Interviewer: What is the starting design up against, and how does it sit? The target is a DUF1572 domain-containing protein from Virgibacillus: MELGNIYLQVIKRRFAQIKEQGDGTFEQLDETDIHWTFNEASNSIAVIVKHMRGNMLSRWTNFLTTDGEKSNRHRDQEFINTIQSKQELLTVWNEGWSVLFDALEQISAEDLRKHVKIREQPILVLEAVERQLAHYASHVGQIVYIGKQLKGNEWKSLSIPKGNSAEYLQQMKQRYGK

The starting minibinder has 66 residues: SNDDDDDEMYMFLIEMLFLIMFKGLKISKEQIRELIEITKRMIKKAKGEEKEDLINILQIHEMMLQ

Designer: All structures and binding changes here are computed, with no measurement to confirm them. The binder lays helices 1 and 3 against a helical face of the target. On helix 1, Y10 and I14 rest on target A134, while F18 and F22 meet target I18. On helix 3, E49 and E52 pair with target arginines, D53 and N56 make hydrogen bonds, and M63 and M64 cover target Y145.

Interviewer: What does the binder mutation I14M do?

Designer: Predicted binding is about the same, so the start remains the current lead. Isoleucine lies against target A134, but the mutant has no reliable pose to show where methionine goes.

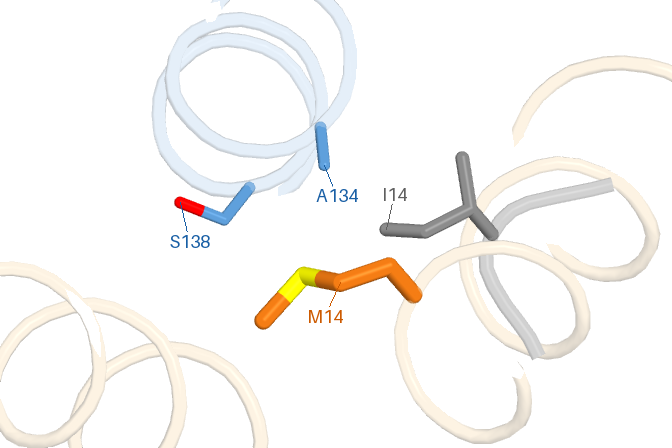
Binder I14M, with the old side chain in gray, the new one in orange, and target A134 and S138 in blue. These views use one predicted model apiece and draw its polar contacts as dashes; only those that persist from model to model count as bonds in the text.

Interviewer: And Y10R+E15I, on the same helix?

Designer: That mutant ranks worse. Y10 covers target A134 and E15 grazes target R14, but neither replacement can be placed with confidence. Losing a ring or an acid could hurt, and the pair doesn't tell us which.

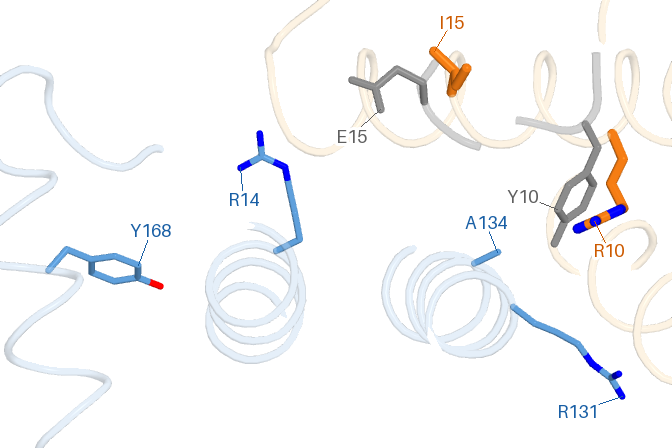
Binder Y10R+E15I with target R14, R131, A134 and Y168.

Interviewer: What about E50D, on helix 3?

Designer: It ranks level with the current lead. E50 has no steady partner here, and the pose with the shorter acid is uncertain.

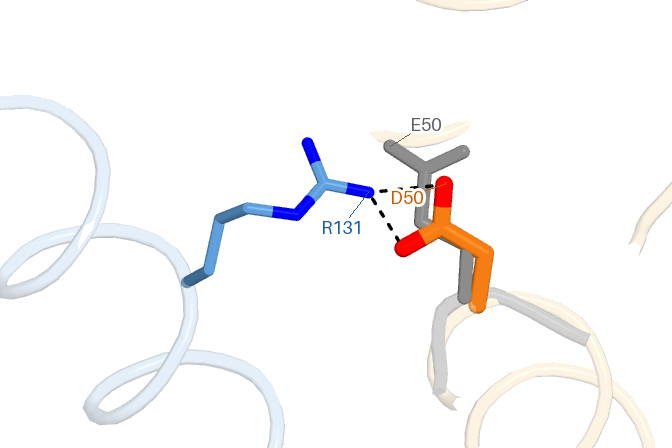
Binder E50D with target R131.

Interviewer: How does E15F+E50D fare?

Designer: It is a poorer predicted binder. Since E50D alone changes little, suspicion falls on E15F, which removes an acid near target R14. There is no dependable pose to check that against.

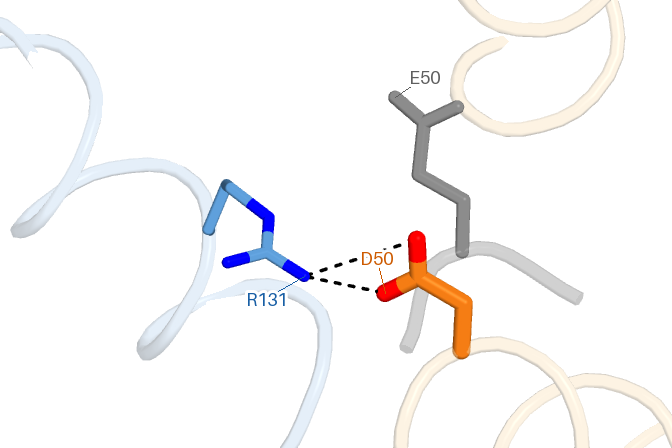
The binder's E50D mutation beside target R131.

Interviewer: What happens with N56E?

Designer: Predicted binding is weaker. This helix 3 asparagine hydrogen-bonds to target S138 and Q142. An amide both donates and accepts hydrogen bonds, while glutamate only accepts and adds charge. That may be the cost, though the mutant's placement is unclear.

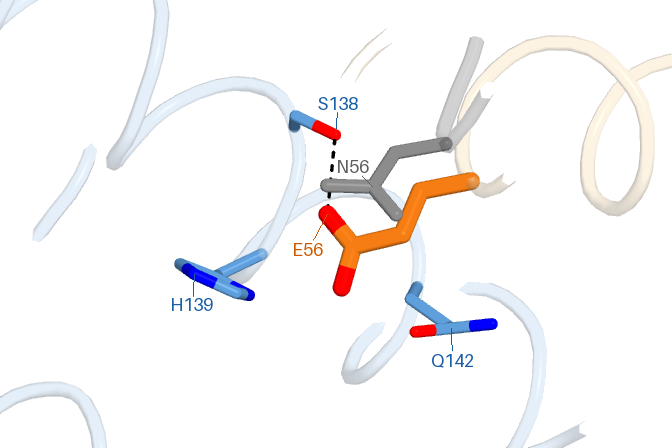
Binder N56E with target S138, H139 and Q142.

Interviewer: And a larger ring on helix 1, F12W?

Designer: The ranking hardly moves. F12 makes no lasting contact with the target, and the tryptophan mutant's pose is too doubtful to interpret.

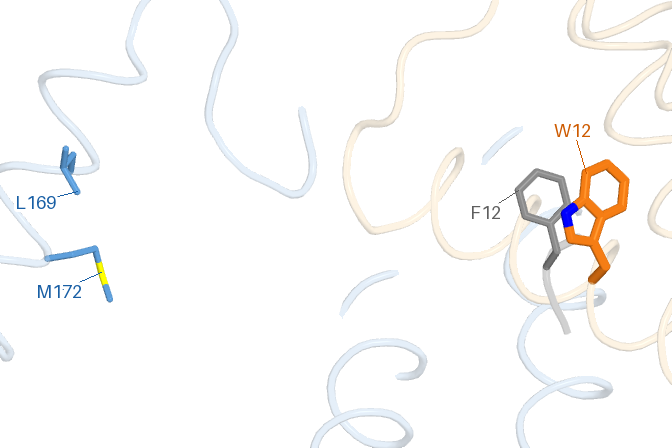
Binder F12W with target L169 and M172.

Interviewer: What about reversing a charge on helix 3 with D53R?

Designer: It ranks worse. D53 nestles against target H135 and hydrogen-bonds to it. The new pose is unresolved, but a long, positive side chain probably fits poorly where a short acid sits.

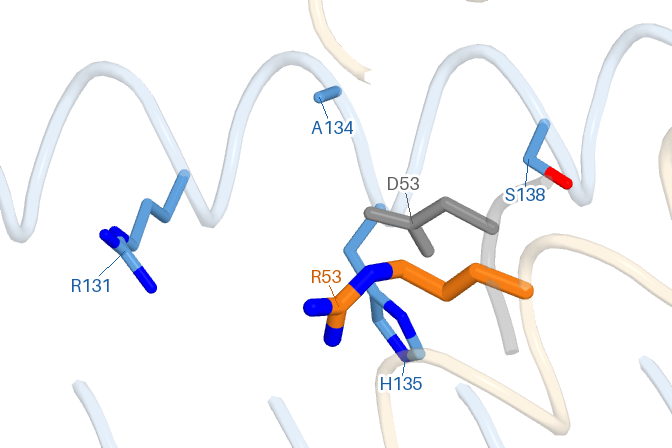
Binder D53R with target R131, A134, H135 and S138.

Interviewer: How about M11F+K23E?

Designer: This is a better predicted binder and becomes the current lead. Neither old residue holds a steady contact. Now F11, on helix 1, lies against target R131, while E23, in a loop, just brushes target Q17. Aromatic rings pack well on arginine, which makes F11 a plausible contributor, but neither mutation is seen alone.

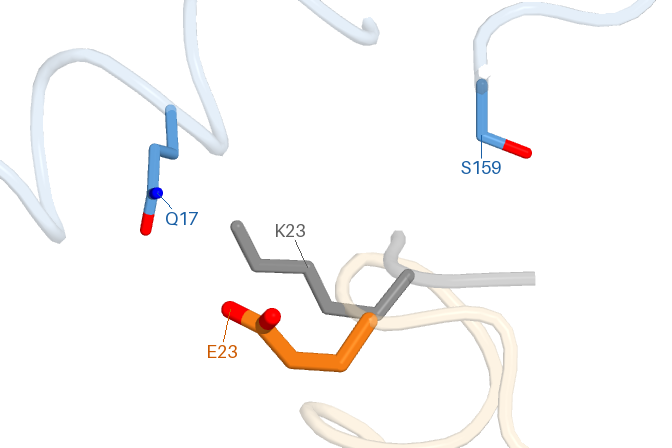
Binder K23E with target Q17 and S159.

Interviewer: With those in place, what does D4E do?

Designer: Predicted binding is essentially unchanged, so D4 stays. Neither acid engages the target from this early position in helix 1. Binder L19 gains contact with target Y168, without evident benefit.

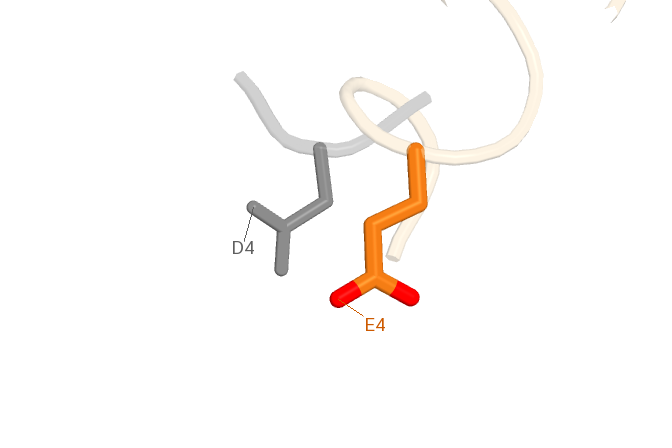
Binder D4E, with no target residue near enough to draw.

Interviewer: And I14M on this lead?

Designer: It ranks about the same and isn't kept. Methionine rests on target A134 as isoleucine does. Elsewhere, binder F11 reaches target E130, while binder D7 comes near the like charge of target E127.

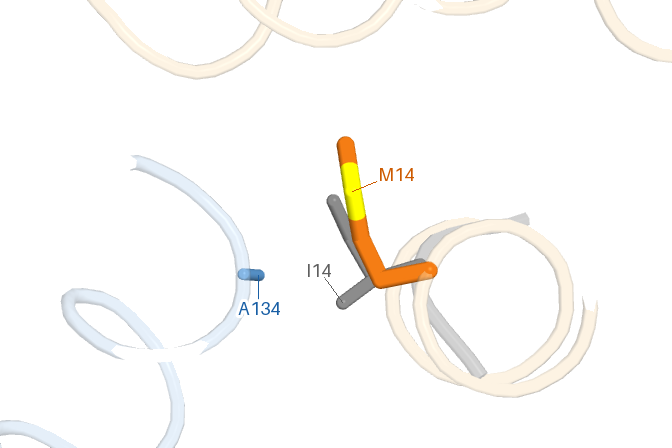
Binder I14M with target A134.

Interviewer: What comes of F22W, at the end of helix 1?

Designer: The mutant is a poorer predicted binder. Phenylalanine sits against target I18 and Q21. Tryptophan stays on Q21, hydrogen-bonds to it and reaches target A137, but leaves I18. Perhaps that hydrophobic fit matters more than the added bond.

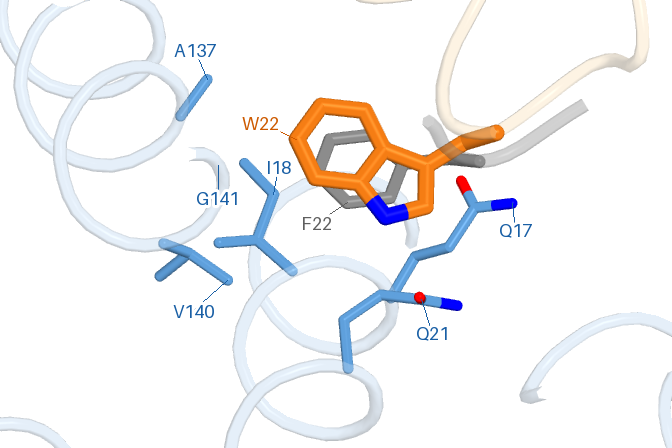
Binder F22W with target residues including I18, Q21 and A137.

Interviewer: And L17F, also on helix 1?

Designer: Predicted binding is stronger, and L17F joins the current lead. In the previous lead, leucine only skims target A137 and S138, whereas phenylalanine settles on target G141. Glycine has no side chain, so it plausibly leaves room for a ring.

The pose also shifts. Binder F11 gains target E130 and binder F18 gains target Q17, while binder D7 nears target E127. On helix 3, N56 stops packing against target S138, and Q59 loses its hydrogen bond to target Q142.

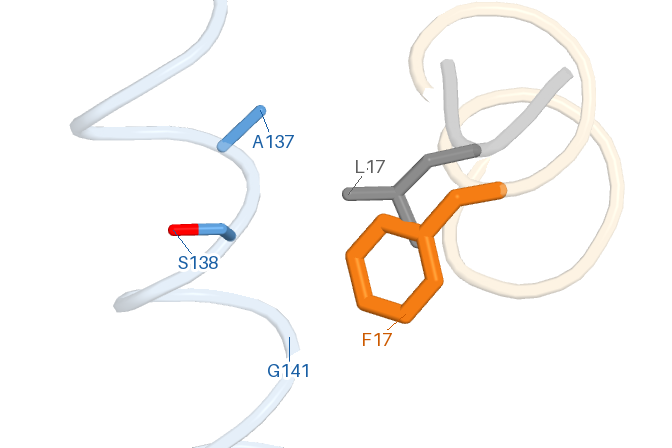
Binder L17F with target A137, S138 and G141.

Interviewer: What does F11L+E50L do?

Designer: It ranks far worse. In the current lead, F11 lies across target E130 and R131, and E50 forms a salt bridge with that arginine. Neither leucine keeps a steady contact. Binder D7 also loses its bridge to R131, and binder Y10 leaves target A134. The grip around R131 therefore looks important, though the two mutations' shares can't be separated.

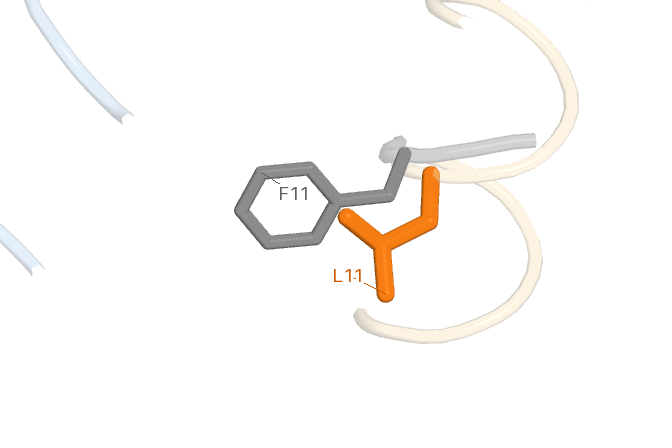
Binder F11L, with the old binder laid onto the new pose and no target residue near enough to draw.

Interviewer: How does I60Q compare?

Designer: Predicted binding is much weaker. From helix 3, I60 presses against target G141, Q142 and Y145. The mutant has no trustworthy pose, but burying a polar amide in place of that hydrocarbon is likely to be costly.

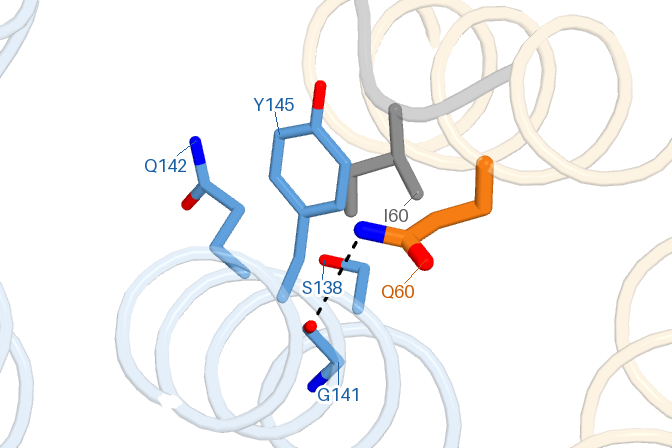
Binder I60Q with target S138, G141, Q142 and Y145.

Interviewer: And D7E+E15Q, on helix 1?

Designer: The pair ranks worse. Either acid at position 7 bridges to target R131 and sits close to target E127. Neutral Q15, however, loses the salt bridge that E15 makes with target R14. That loss may outweigh a new contact between binder M63 and target Q149, although D7E could contribute too.

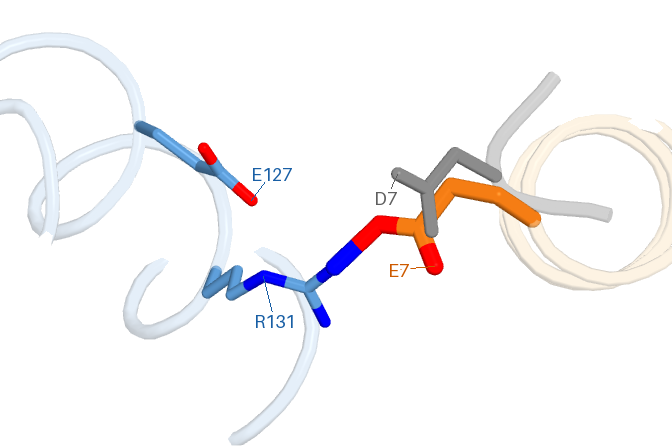
Binder D7E with target E127 and R131.

Interviewer: What does I14M do on the current lead?

Designer: Here it gives a far better predicted binder and is carried forward. Position 14 still rests on target A134, but binder F17 gains target S138 and binder F18 gains target L133. Meanwhile, binder F22 leaves target G141, and binder M63 loses target F38 and a backbone hydrogen bond to target Y145.

The same mutation makes little difference in both leads that have L17. Flexible, unbranched methionine may help the nearby rings settle once F17 is present, though the contacts don't explain the size of the gain.

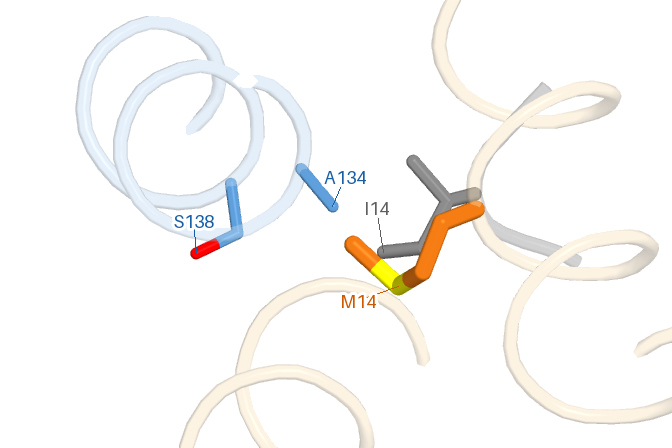
Binder I14M with target A134 and S138.

Interviewer: And E34D, on helix 2?

Designer: Predicted binding holds about level, so E34 stays. Neither acid has a stable contact with the target.

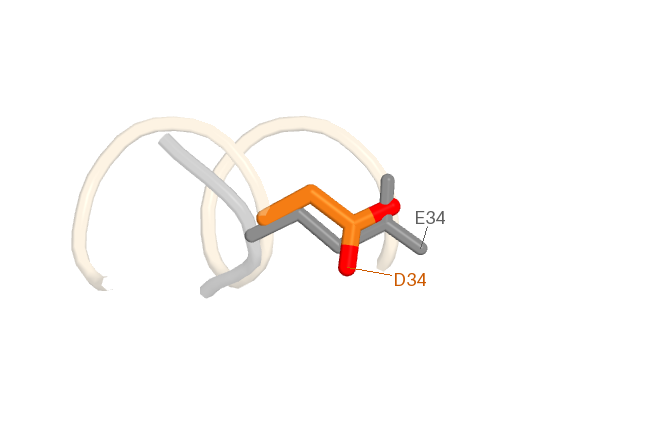
Binder E34D, with no target residue near enough to draw.

Interviewer: Which design comes out best overall?

Designer: The one carrying M11F+I14M+L17F+K23E, which ranks far better than the start and has a confidently predicted interface: SNDDDDDEMYFFLMEMFFLIMFEGLKISKEQIRELIEITKRMIKKAKGEEKEDLINILQIHEMMLQ

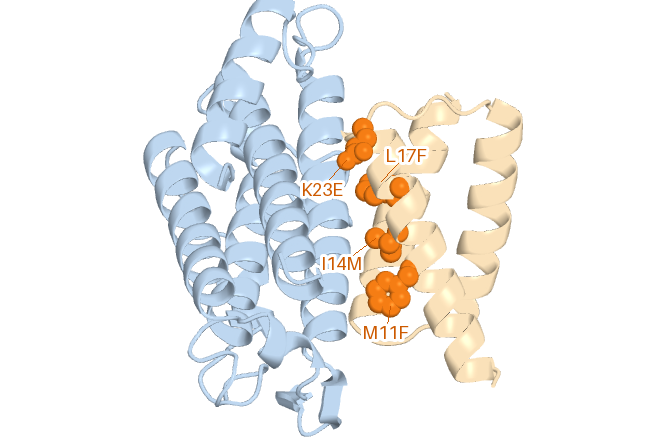
The final complex, with the target in pale blue, the binder in pale orange, and side chains that differ from the start as orange spheres.

Interviewer: So what does this target want from a binder?

Designer: The predictions favor a hydrophobic face on two helices, with acids placed to meet target arginines. On helix 1, that means F17 over target S138 and G141, together with a flexible M14 on target A134. F18 and F22 cover target I18, and F11 lies on target R131. Binder M21, I60, M63 and M64 gather around target Y145.

Among polar residues, they favor binder D53 and N56 hydrogen-bonding along target H135, S138 and Q142. Binder D7 and E50 pair with target R131, while binder E15, E49 and E52 pair with target R14, R59 and R75, respectively.

They argue most strongly against a polar glutamine at binder position 60, and against removing the ring at 11 together with the acid at 50. They also disfavor tryptophan at 22, arginine at 53 and glutamate at 56, and every paired mutant that removes the acid at 15 ranks worse.